# Minibinder design against a Bacteroidota DinB family protein

Target, a DinB family protein from Bacteroidota: MSKPIITDYPANFAGYINQVPEDDLEQAFFNQREILPVFFLSITEEKSLFTYAEGKWTLREMLQHIIDAERIFNYRALCISRKESVSLPSFDENIYAANSHANKRSWQSLVDEFFHVRISSEDLYKSFTDEMLVQKGMANYKPINVVSIGFITVGHIYHHKKIIEQRYFGLTVPV

Starting binder: MDAFEELLESSDYTEEEKAKIREFERQFEEVYDENPYQADSGFSNPEVAKTFEEVEELIARRR

All structures and changes in binding described here were predicted by computation, and none was checked by experiment.

## The central loop and the end of helix 2

The first candidate carried L8->I/A39->V. Binder L8, in helix 1, had no stable contact, while A39, in the central loop, made a backbone hydrogen bond to target E93. Predicted affinity increased, and this candidate became the incumbent. V39 kept that bond, added one to target N12, and packed against target F73, F91, E93 and H156. Since I8 still made no lasting contact, the likelier source of the gain was valine filling a largely aromatic pocket, though neither substitution was tested alone.

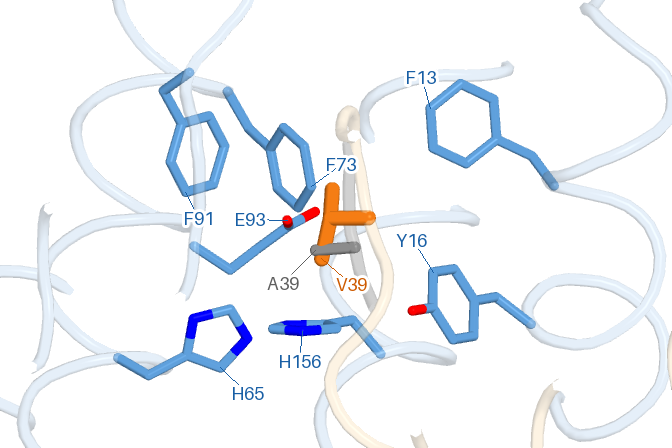
A39->V near target F73, F91, E93 and H156, with the old side chain in gray, the new one in orange and target residues in blue. The close-ups each come from a single predicted structure, whose polar contacts are dashed; a bond that most other predictions lack is treated as absent in the text.

D33->E lengthened an acidic side chain in helix 2, where the binder's backbone hydrogen-bonded to target R167. The change was predicted to be neutral, and the incumbent stayed. E33 preserved the bond, as might be expected of an interaction made through the main chain.

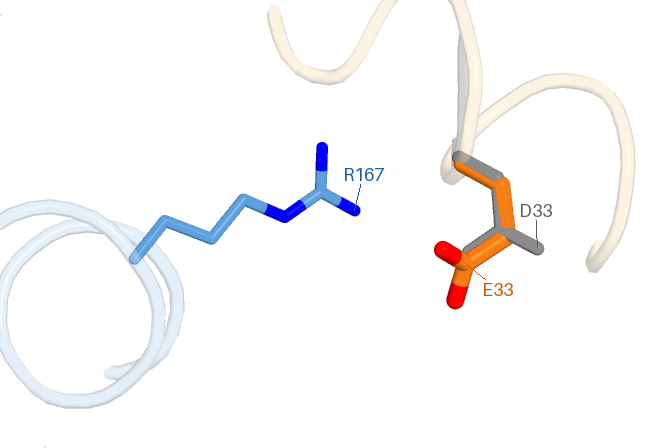
D33->E beside target R167.

Y37->G removed a loop tyrosine that packed against target K56, W57 and M62 and hydrogen-bonded to Y168 and the W57 backbone. This candidate scored above the incumbent and replaced it. G37 only grazed target W57, H65, E93 and H160, while binder V39 gained packing against target F13. The lost contacts did not explain the improvement; glycine may have let the loop settle into a shape that tyrosine hindered.

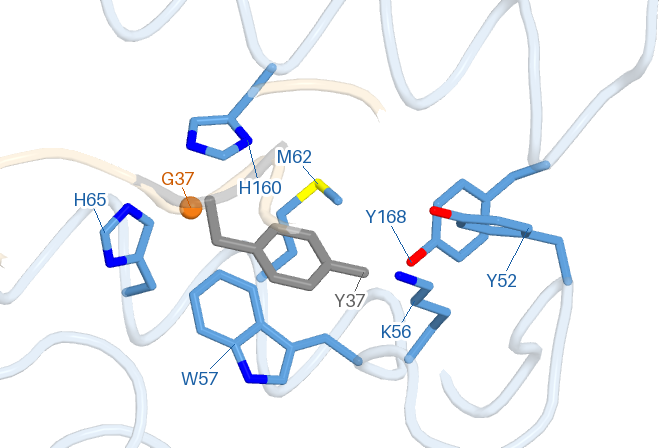
Y37->G among target K56, W57, M62, H65, H160 and Y168.

## The helices and their link to the loop

A3->V/F28->Q/F52->H/R63->M touched all three helices and the binder's C-terminus. A3 had contacted target I6 and N18, F28 lay against N12, F52 against A11, N12 and K142, and R63 hydrogen-bonded to the backbone of T7 and Y9. Predicted affinity was much lower, and the candidate was dropped. No reliable binding mode emerged. Making both phenylalanines polar may have weakened the surface around target N12, but the four effects could not be separated.

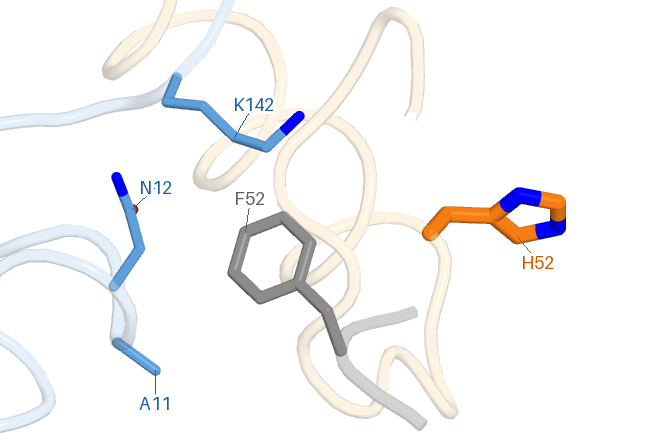
F52->H near target A11, N12 and K142, with the variant overlaid on the incumbent's pose.

Next came E6->K/P36->L/V55->A/E56->I. Binder E6 and V55 only brushed target I5 and A11, respectively. Loop residue P36 packed against target I163 and made a backbone hydrogen bond to H159, and E56 in helix 3 bonded to the target's A11 backbone. The combination was computed to be strongly unfavorable and was set aside. Its placement on the target was uncertain. Plausible costs included the loss of proline's rigidity and isoleucine's inability to replace a side-chain hydrogen bond.

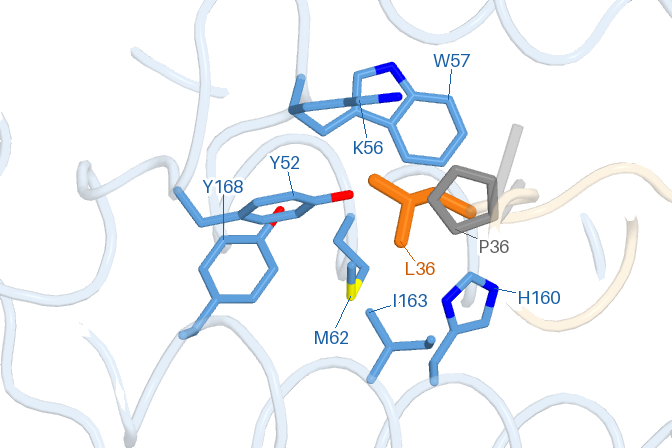
P36->L near target W57, M62, H160 and I163.

A3->I/F4->L/F28->M/Y32->F changed helices 1 and 2. Binder A3 had contacted target I6 and N18, F4 packed against I6 and A14, F28 against N12, and Y32 against Y16 and H159, with a backbone bond to R167. Predicted affinity rose, and all four substitutions entered the incumbent. I3 extended its packing to target A14 and I17, L4 retained A14, M28 retained N12, and F32 stayed against Y16 and H159. Fuller hydrophobic coverage by I3 was a reasonable explanation, although no candidate isolated it.

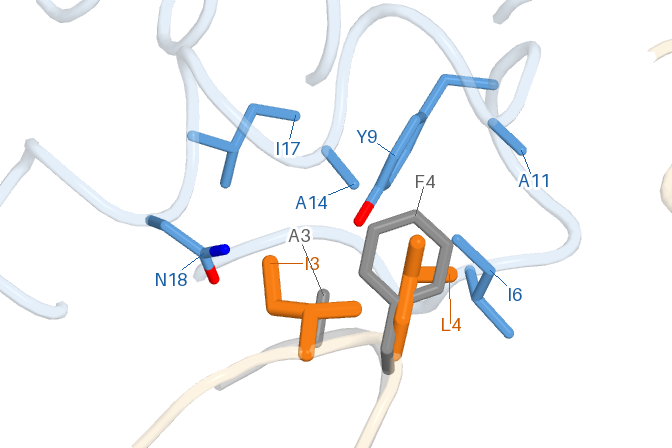
A3->I/F4->L near target I6, A11, A14, I17 and N18.

## The surface around target Y16, K56 and H159

F32->L/Q38->E replaced the binder ring lying against target Y16 and H159, along with a loop glutamine whose backbone bonded to Y16 and E93. The pair scored below the incumbent and was not kept. L32 still packed against target Y16 and H159, adding G15 and a backbone bond to H159, but E38 lost its hydrogen bonds and scarcely reached E93. Repulsion between the two glutamates, or the loss of aromatic packing, could have accounted for the decline.

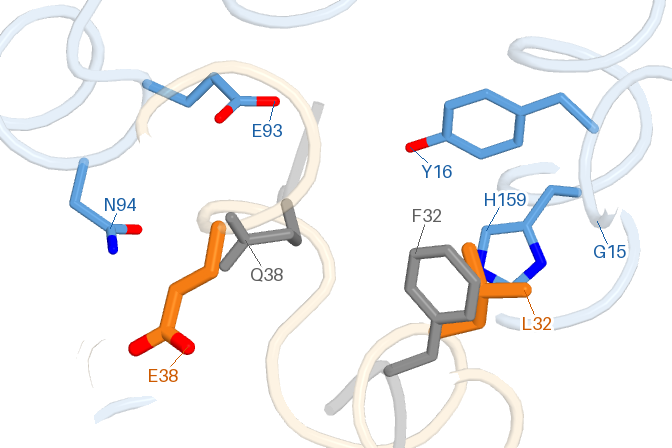
F32->L/Q38->E near target G15, Y16, E93, N94 and H159.

E34->M/N35->P altered the junction of helix 2 and the loop. Binder E34 had a backbone hydrogen bond to target K56, and N35 lightly touched target E93 and N94. Predicted affinity decreased sharply, leaving the incumbent in place. M34 held no stable contact, P35 packed against target K56, and binder P36 lost its bond to target H159. A second consecutive proline may have forced the loop into a less suitable path.

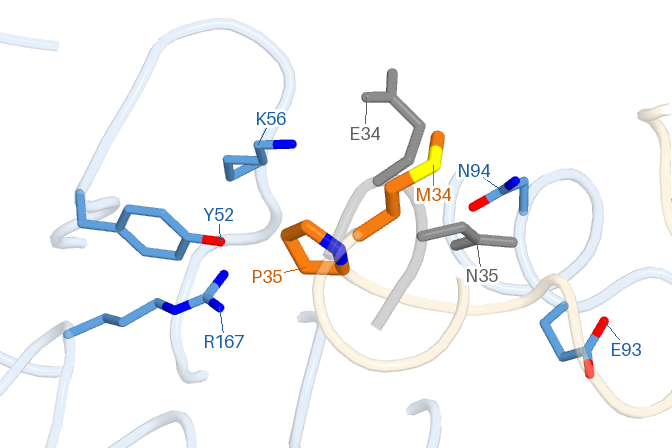
E34->M/N35->P near target Y52, K56, E93, N94 and R167.

## Helix 3 and the patch around target A11 and N12

In helix 3, E53->R/R62->S reversed the charge of a residue salt-bridged to target K142 and shortened an arginine with no persistent contact. Predicted affinity was essentially unchanged, so the incumbent was retained. Neither new residue engaged the target steadily. The salt bridge appeared dispensable, perhaps because exposed ion pairs gain little over being solvated.

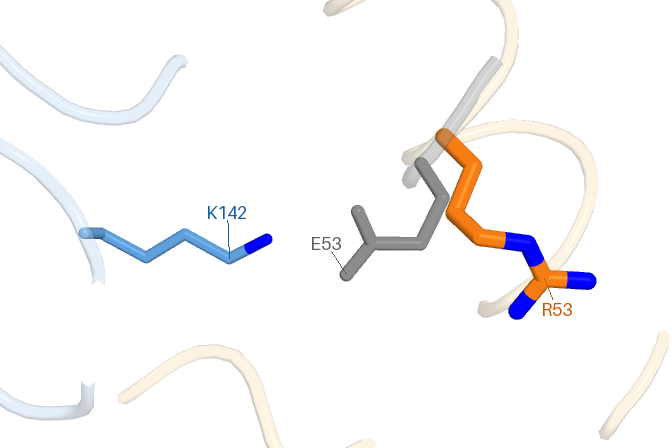
E53->R beside target K142.

L7->Q/P36->A/V55->I/R62->W followed. Binder L7 had packed against target I6, P36 contacted H159 and I163, V55 grazed A11, and R62 had no steady partner. The set was predicted to be highly deleterious and was discarded. It gave no dependable complex to inspect. A polar residue facing target I6 and a more flexible loop were both possible causes.

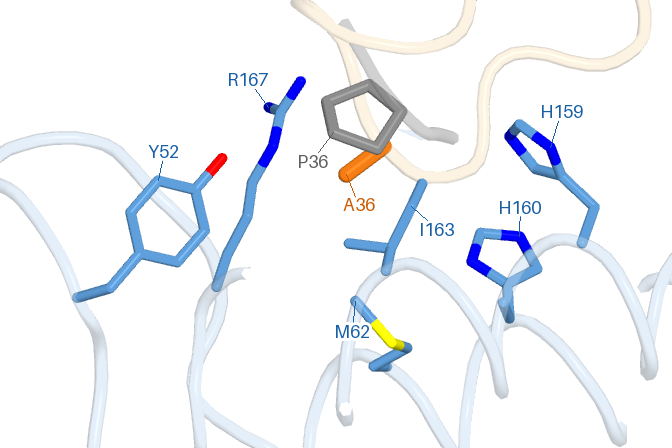
P36->A near target H159, H160, I163 and R167.

F24->Y/M28->N added polarity to helix 2, where F24 packed against target A11 and N12, and M28 against N12. This candidate scored far below the incumbent, which stood. Y24 hydrogen-bonded to the target's N12 backbone, but the earlier packing disappeared and N28 made only glancing contact. The new bond apparently could not repay the loss of nonpolar cover, even against a polar asparagine.

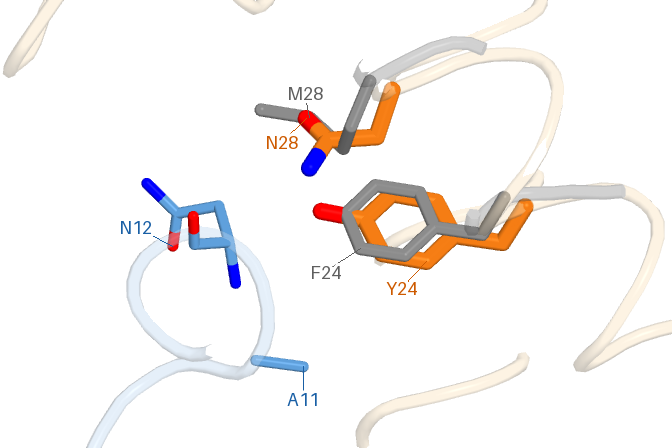
F24->Y/M28->N beside target A11 and N12.

D33->P/F52->I replaced the binder aspartate that now held target R167 by both a backbone bond and a salt bridge, and the phenylalanine packed against target P10, N12 and K142. Predicted affinity fell steeply, and neither substitution was adopted. The binder could not be placed with confidence. Proline may have distorted the end of helix 2, while isoleucine may have lacked the reach of the ring.

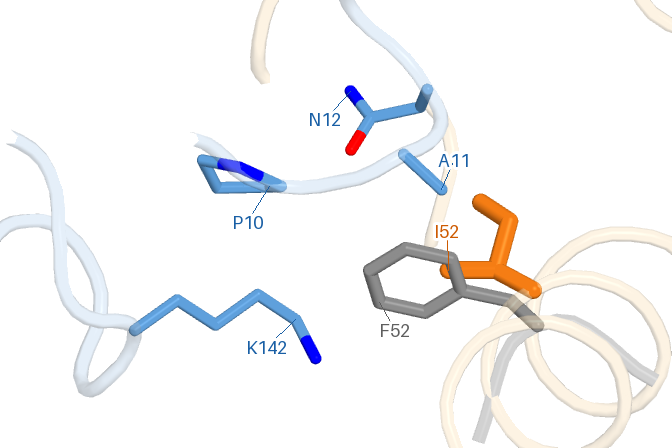
F52->I near target P10, A11, N12 and K142.

## Contacts across the helices and loop

L4->D/D40->H exchanged a helix 1 leucine resting on target A14 and a loop aspartate that formed a salt bridge with target R76 and packed against S90. The pair was computed to be very unfavorable and was rejected. D4 made no stable contact, and binder I3 lost its hold on target I17 and N18. H40 packed against target Y16, F73, F91, E93 and H156, hydrogen-bonding to the last. Occupying that pocket evidently did not offset the other changes, probably including the lost salt bridge and a charge on helix 1's hydrophobic face.

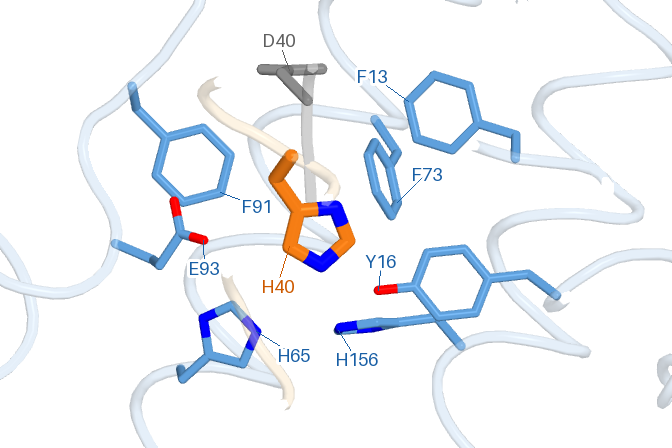
D40->H among target Y16, F73, F91, E93 and H156.

V55->W enlarged a helix 3 residue that made only marginal contact with target A11. On its own, it was predicted to be severely deleterious, and valine stayed. No trustworthy bound arrangement was found. The indole may have crowded the target or the binder's own helices, so sparse contact need not have meant spare room.

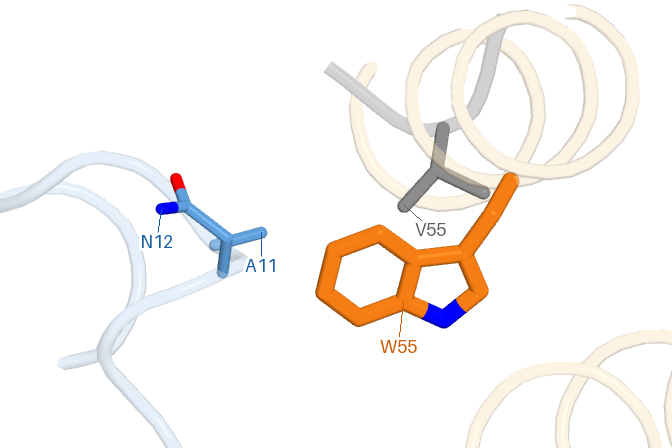
V55->W beside target A11 and N12.

F32->W/R62->I enlarged the helix 2 ring against target Y16 and H159 and made an unengaged helix 3 position hydrophobic. Predicted affinity was higher, and this candidate took over as incumbent. W32 kept both partners and added target G15, while I62 packed against target T7. Glycine's lack of a side chain probably left room for the broad indole, but either substitution could have supplied the gain.

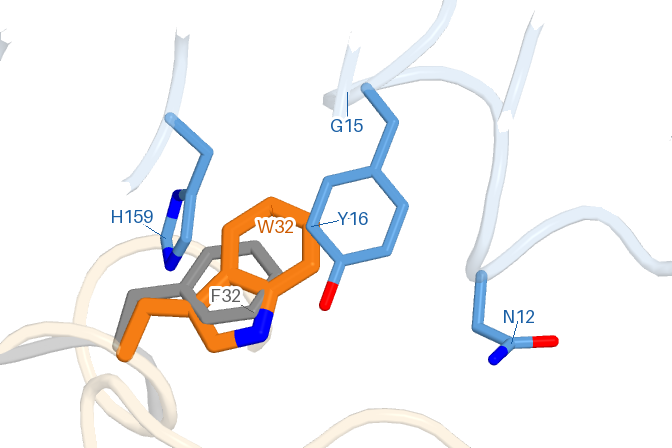
F32->W near target N12, G15, Y16 and H159.

M28->R/D33->W/G37->L/F52->S changed binder residues that contacted target N12 (M28), R167 (D33), and P10, N12 and K142 (F52), plus the glycine skimming W57, H65, E93 and H160. The candidate scored well below the incumbent and was abandoned. Its binding mode was unresolved. Lost hydrophobic packing, a broken salt bridge and renewed bulk in the loop could each have contributed.

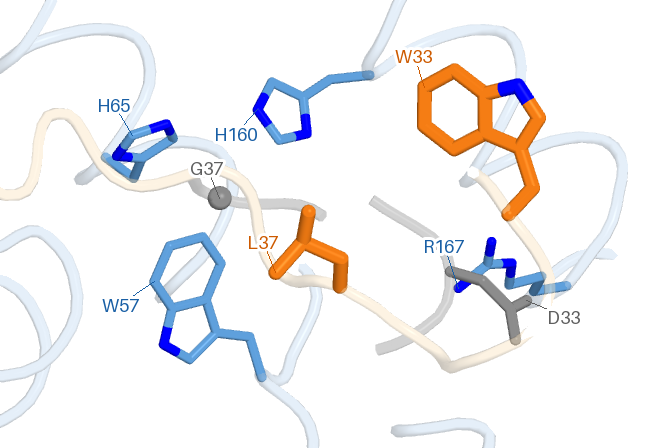
G37->L and D33->W near target W57, H65, H160 and R167, with the variant overlaid on the incumbent's pose.

P36->T/R63->L replaced the loop proline contacting target H159 and I163, and the terminal arginine that packed against target T7 and bonded to its backbone. Predicted affinity was far lower, and the incumbent held. T36 merely brushed target N94, L63 kept only the packing, and the backbone bonds from binder D33 and Q38 to target R167 and Y16 vanished. That pattern suggested the loop had shifted without its proline.

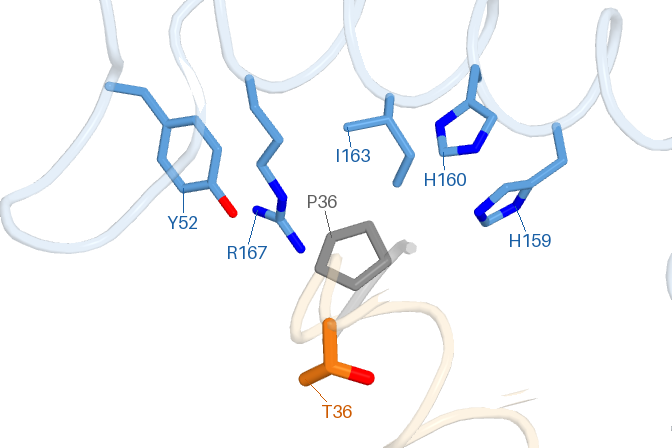
P36->T near target Y52, H159, H160, I163 and R167.

## The resulting interface

The best design overall carried A3->I/F4->L/L8->I/F28->M/Y32->W/Y37->G/A39->V/R62->I. It scored far above the starting binder, with a confidently predicted interface.

Final binder: MDILEELIESSDYTEEEKAKIREFERQMEEVWDENPGQVDSGFSNPEVAKTFEEVEELIARIR

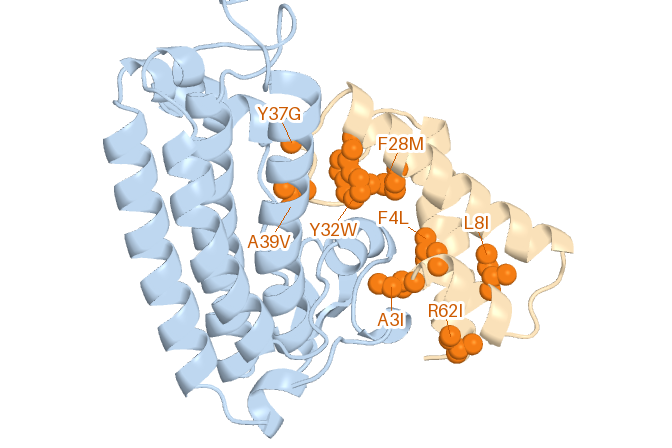
The final complex, with the target in pale blue, the binder in pale orange and side chains that differ from the start as orange spheres.

The predictions favored hydrophobic coverage of the target's N-terminal region. Binder I3, L4 and L7 covered target I6, with I3 reaching A14, I17 and N18. Binder F24, M28 and F52 surrounded target N12, and I59 and I62 lay against T7. At binder position 32, they favored an aromatic ring against target Y16 and H159, with tryptophan also covering G15.

In the binder's loop, the favored pattern was proline at 36 against target I163, glycine at 37, a compact hydrophobic residue at 39 against target F73 and F91, and aspartate at 40 paired with target R76. Binder E56 and R63 supplied hydrogen bonds to the target backbone. Position 33 accepted either acidic residue, and the salt bridge from position 53 appeared optional.

The clearest thing to avoid was tryptophan's bulk at binder position 55. Predicted affinity also fell sharply in every candidate that replaced P36 or F52, put a polar residue at 4, 7, 24 or 28, or introduced proline at 33 or 35. Those substitutions always came with others, so their individual costs remained uncertain.